Interviewer: The target is YqfC, a sporulation protein from Bacillota. Its sequence is: MPRVQNIKKQFARFMDLPSEAVMNTAEVRVVGHMEVTITNHRGLVEYTTTVVRVNSPQGTIVVSGKGLFIEYLSHDELKLGGKIAGIDLQ

The starting design is a 70-residue minibinder: SPARKEPQAFELMNGSLLLMFGGWQALLAPDSDEPELIDNEAPPVTEEEFRAALAEFLEEAREYRAAKAQ

Backbone model:
């Protein structure tokens, strides 16, 4: 008999981050005009090749540029590549 | 360092759904069935492999959104 495989739905949600985030501060690291790393974020809000919007405990971090792409994304780390034009702390 | 070989899927806070597999990505806007493809020419996954993962992702996205609407 063929068996129906239940594919585990893994749409990770950022809203369920641990409460320890109250004690954490987001850190933004910029390497040249080509890479941005954000740690201790509170979730990815919006992602396009020209704008990436990320929540933090202190407010929204907006990365602008061209050819923006996510190199790595997890609960607590986001690494962006591309041509970085600006970083706005809102 | 070795690129990831497993697909990953995320829901953004604006309701978009994101697929990442190798150096390929697809973003599905909250009210759209048509994905936007984003890539950076990363070598470990071919377009054929990515499109197979994308097909599964789109089926999963449809079911996920239907379940959340209830």

Where does it sit?

Designer: Against the target's loop from Phe11 to Phe14 and the stretches around Tyr47 and Ile70. Binder residues 9 to 14 supply backbone hydrogen bonds, while further strands and a helix add side-chain packing. All structures and effects on binding here are computed, so they are presumably reasonable guesses rather than measurements.

Interviewer: What does L18Y do?

Designer: It is predicted to weaken binding sharply. Leu18, on the binder's second strand, rests against target Tyr47. With tyrosine there is no reliable placement of the binder, perhaps because the larger, more polar side chain fits poorly.

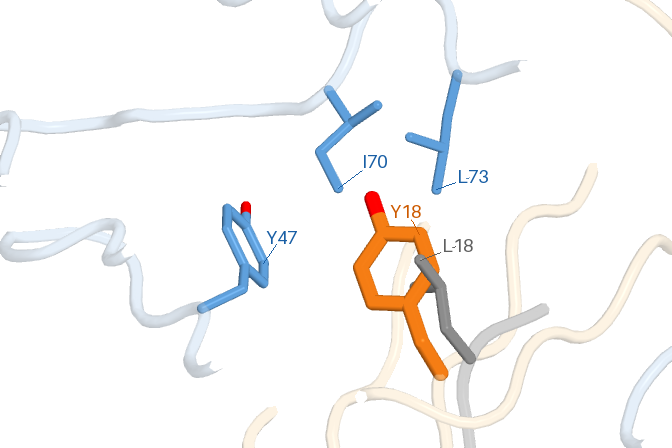
L18Y near target Tyr47, Ile70 and Leu73, with the old side chain gray, the new one orange and target residues blue. In every panel, a dashed line is a polar contact in that particular model; the discussion ignores those that don't recur across predictions.

Interviewer: And Y64F, in the binder's helix?

Designer: The calculation disfavors it. The tyrosine lies against target Phe11, and without its hydroxyl the pose becomes uncertain. The contacts don't explain why.

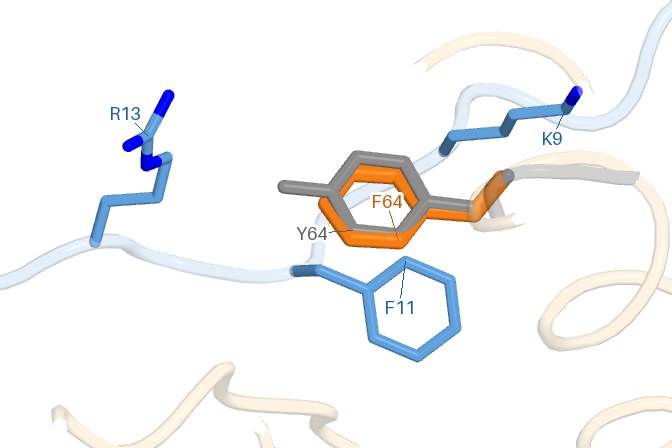
Y64F with target Lys9, Phe11 and Arg13.

Interviewer: What about N14K?

Designer: The modelled interaction gets much weaker. Asn14, in a binder loop, touches target Val45 and hydrogen-bonds to its backbone. Lysine leaves no dependable pose, possibly because a long, charged chain cannot replace a short amide there.

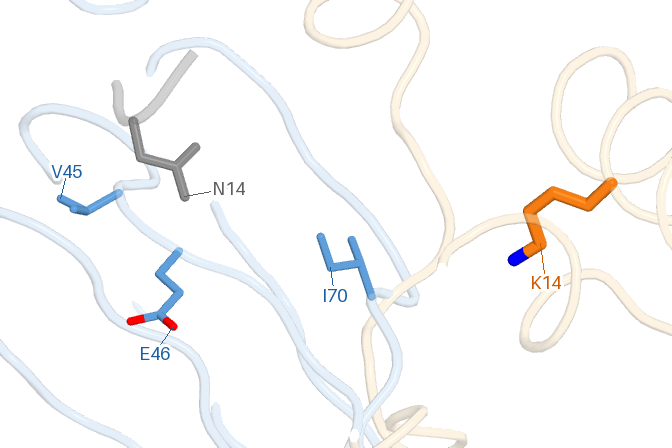
N14K with target Val45, Glu46 and Ile70.

Interviewer: How does F10L, on the first strand, fare?

Designer: Predicted binding is about unchanged. Leucine keeps phenylalanine's contacts with target Phe14 and Leu73 but loses Ala12. The strand's backbone bonds to target Ala12 give way to bonding with Gln10, and binder Met20 reaches target Leu73, which may compensate.

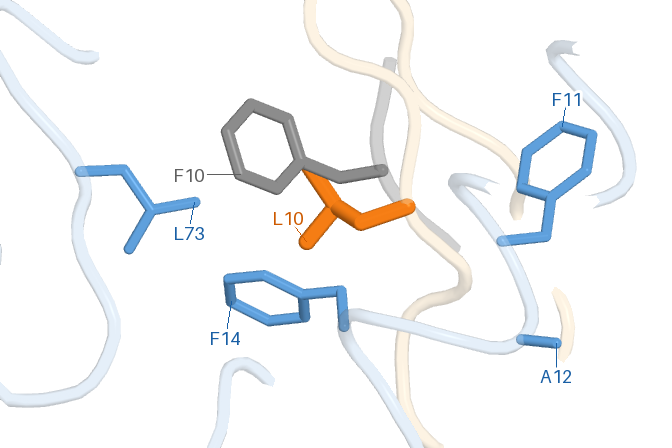
F10L with target Ala12, Phe14 and Leu73.

Interviewer: And N40H?

Designer: The calculation is essentially indifferent. Either loop residue leans on target Phe69, though binder Ala9 and Phe10 lose contacts with target Ala12. The starting sequence remains the working design.

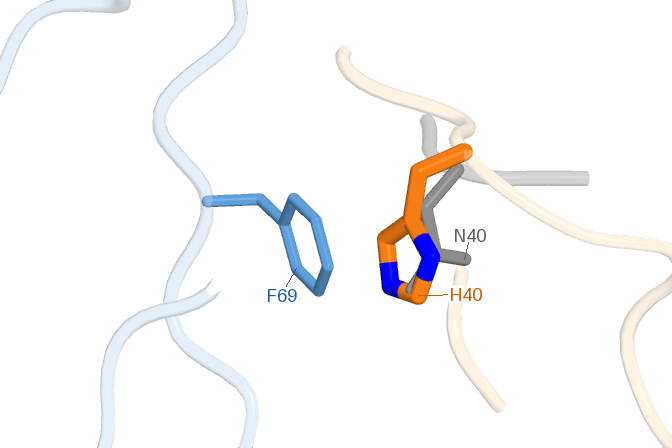
N40H beside target Phe69.

Interviewer: What happens with F10W?

Designer: It is predicted to strengthen binding, and joins the working design. Tryptophan retains target Ala12, Phe14 and Leu73 while extending to Ser74 and His75. Its broader ring probably covers surface that phenylalanine and leucine cannot reach.

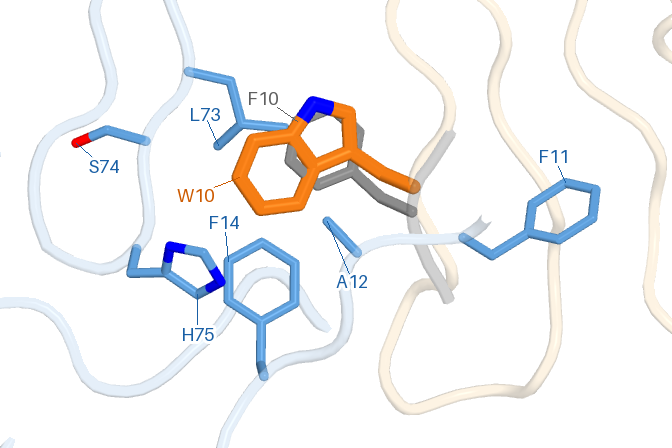
F10W with target Ala12, Phe14, Leu73, Ser74 and His75.

Interviewer: What does adding L12I do?

Designer: The calculation strongly disfavors it. Leu12, on the binder's first strand, nestles against target Leu44, Val45 and Glu46, whereas the isoleucine design has no trustworthy pose. Both are hydrophobic, but isoleucine branches closer to the backbone, so shape seems to matter.

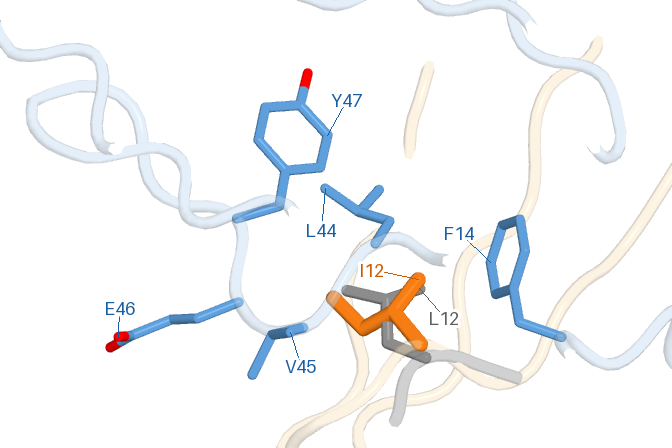
L12I with target Leu44, Val45 and Glu46.

Interviewer: And M20P?

Designer: The modelled interaction gets weaker. Methionine touches target Ile70; proline holds no lasting contact, and the binder sits differently. Lacking a backbone NH, proline may also disturb the binder's second strand.

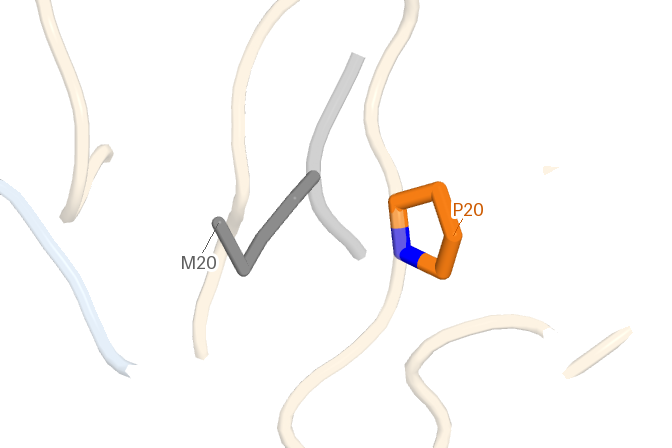
M20P in close-up.

Interviewer: How about Q25H, on the third strand?

Designer: It is favored by the calculation, so the working design becomes F10W/Q25H. Like glutamine, histidine touches and hydrogen-bonds to target Tyr47. It trades a bond to the backbone of target Ile70 for packing against Phe69 and Ile70, and binder Ile38 also reaches that phenylalanine. A flat, polar ring plausibly suits this aromatic patch.

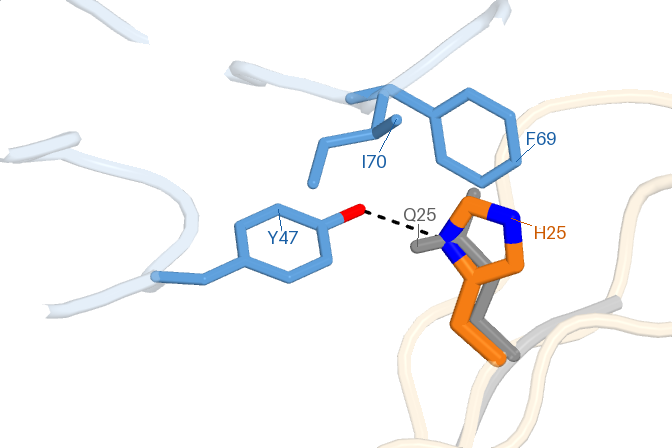
Q25H with target Tyr47, Phe69 and Ile70.

Interviewer: What does L18D do to that design?

Designer: Predicted binding falls steeply. Leucine's contact with target Tyr47 gives way to an uncertain pose. Burying a charge is costly, and together with the tyrosine result this suggests a need for a moderately sized hydrophobic side chain.

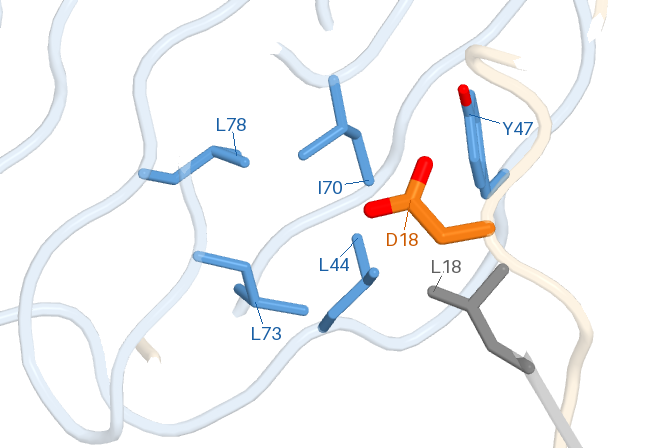
L18D with target Leu44, Tyr47, Ile70 and Leu73.

Interviewer: And A61Q, in the helix?

Designer: It is heavily disfavored by the calculation. Both residues only graze target Phe11, but binder Met13 loses its packing against target Phe14 and Leu44. The extra bulk might shift the interface, though the local contacts offer no explanation.

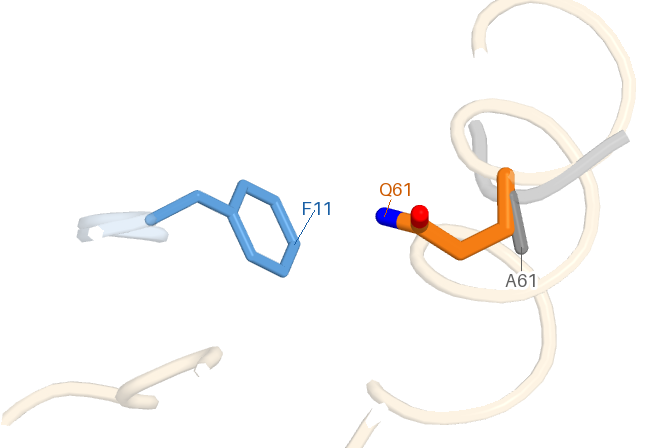
A61Q beside target Phe11.

Interviewer: What about H25F?

Designer: It is predicted to weaken binding. Phenylalanine keeps target Ile70 but loses Tyr47 and Phe69. Binder Ile38 also leaves target Phe69, while binder Asn14 gains target Glu46. A ring that cannot hydrogen-bond as histidine does appears insufficient.

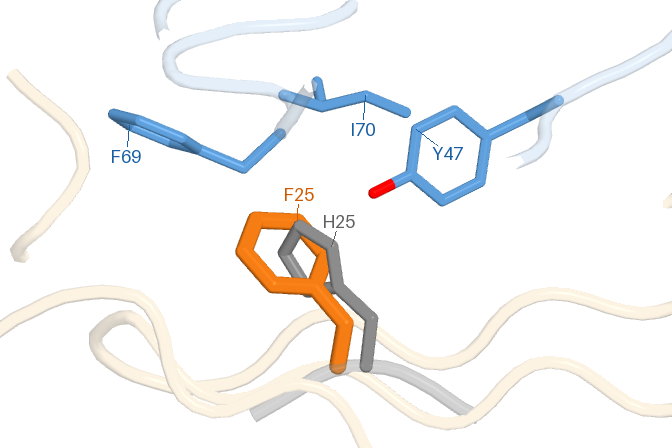
H25F with target Tyr47, Phe69 and Ile70.

Interviewer: And H25A?

Designer: The modelled interaction becomes far weaker. Alanine keeps none of histidine's contacts, presumably lacking both reach and a polar group. Binder Met13, Ile38 and Glu60 also lose packing against target Leu44, Phe69 and Phe11 respectively, although binder Leu12 gains target Tyr47.

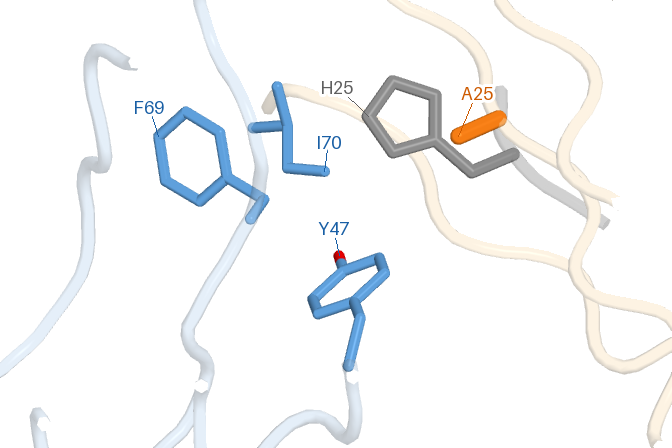
H25A with target Tyr47, Phe69 and Ile70.

Interviewer: How does L12K fare?

Designer: It is predicted to weaken binding greatly, and the binder has no convincing placement. Target Glu46 might look like a partner for lysine, but leucine also meets target Leu44 and Val45, where a charge is probably unwelcome.

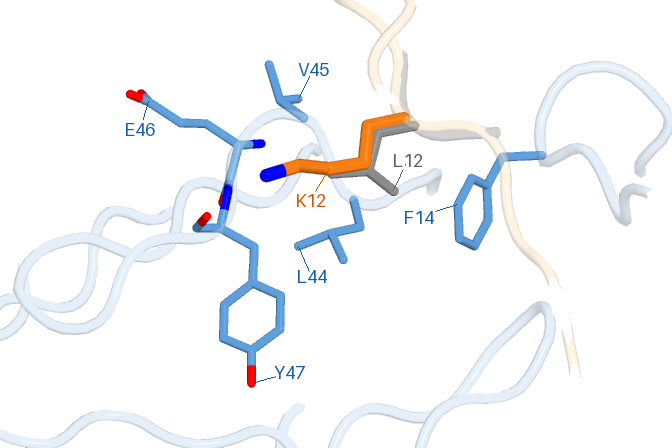
L12K with target Leu44, Val45 and Glu46.

Interviewer: What about M13P, in the adjoining loop?

Designer: The calculation strongly disfavors it. Methionine lies against target Phe14, Gly43, Leu44 and Val45, bonding backbone to backbone with Leu44. Proline merely brushes that leucine, and binder Leu12 and Asn14 lose contacts too. New contacts near the target's N-terminus apparently cannot replace the lost pairing and packing.

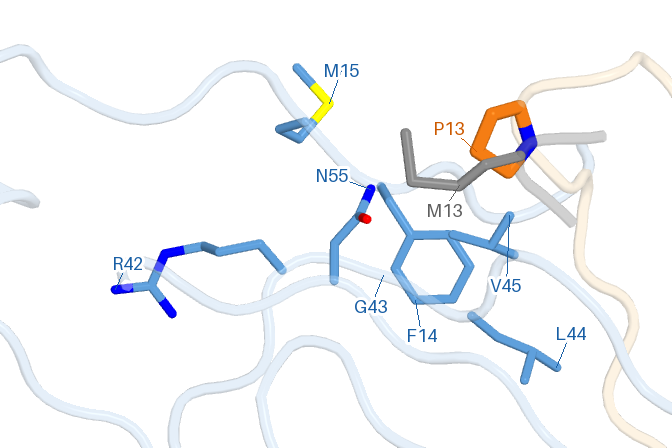
M13P with target Phe14, Gly43, Leu44 and Val45.

Interviewer: And L12R?

Designer: Modelled binding gets much weaker. Leucine's fit against target residues 44 to 46 is replaced by an unreliable pose. Alongside isoleucine and lysine, arginine suggests that this spot needs both leucine's shape and its nonpolar character.

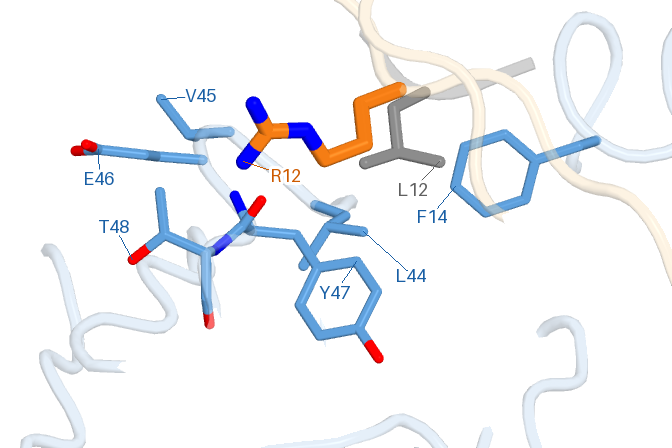
L12R with target Leu44, Val45 and Glu46.

Interviewer: What does W24R do?

Designer: It is predicted to strengthen binding greatly, and enters the working design. The tryptophan, on the binder's third strand, has no persistent target contact. Arginine only skims target Phe69, and binder Met20 loses target Ile70, so the contacts don't explain the gain. A charged residue may simply suit a position facing water.

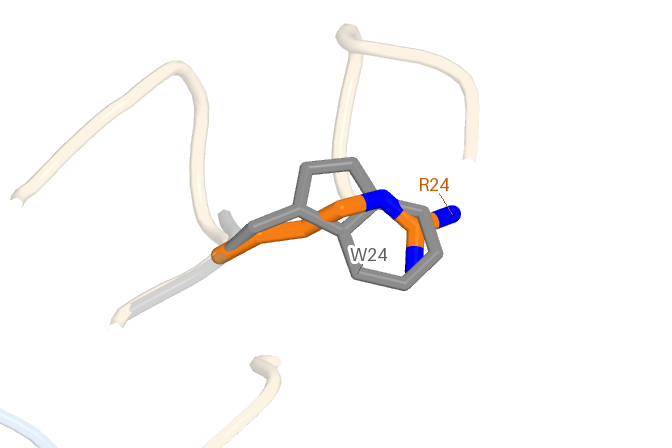
W24R in close-up.

Interviewer: Which design is best overall?

Designer: F10W/W24R/Q25H, which the calculation favors far above the start, with a confidently predicted interface. Its sequence is: SPARKEPQAWELMNGSLLLMFGGRHALLAPDSDEPELIDNEAPPVTEEEFRAALAEFLEEAREYRAAKAQ

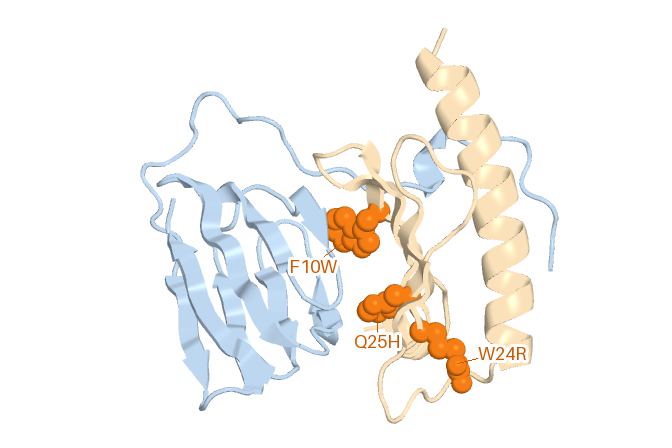
The whole complex, with the target pale blue, the binder pale orange and the F10W/W24R/Q25H side chains as orange spheres.

Interviewer: So what does this target want from a binder?

Designer: The predictions favor a binder segment from 9 to 14 that pairs with the backbone of target Ala12, Leu44 and Val45. Along it they prefer a broad tryptophan ring at 10, leucine at 12, flexible methionine at 13 and asparagine's short amide at 14.

Around target Tyr47, Phe69 and Ile70, they favor binder Leu18 for hydrophobic packing and His25 for a ring that also hydrogen-bonds. Arginine is preferred to tryptophan at binder position 24, while 40 accepts asparagine or histidine. Facing target Phe11, the binder's helix does better with small Ala61 and with Tyr64's hydroxyl intact.

In the binder, the predictions argue against charges at 12, 14 and 18, isoleucine at 12, tyrosine at 18, proline at 13 or 20, glutamine at 61, and nonpolar replacements at 25.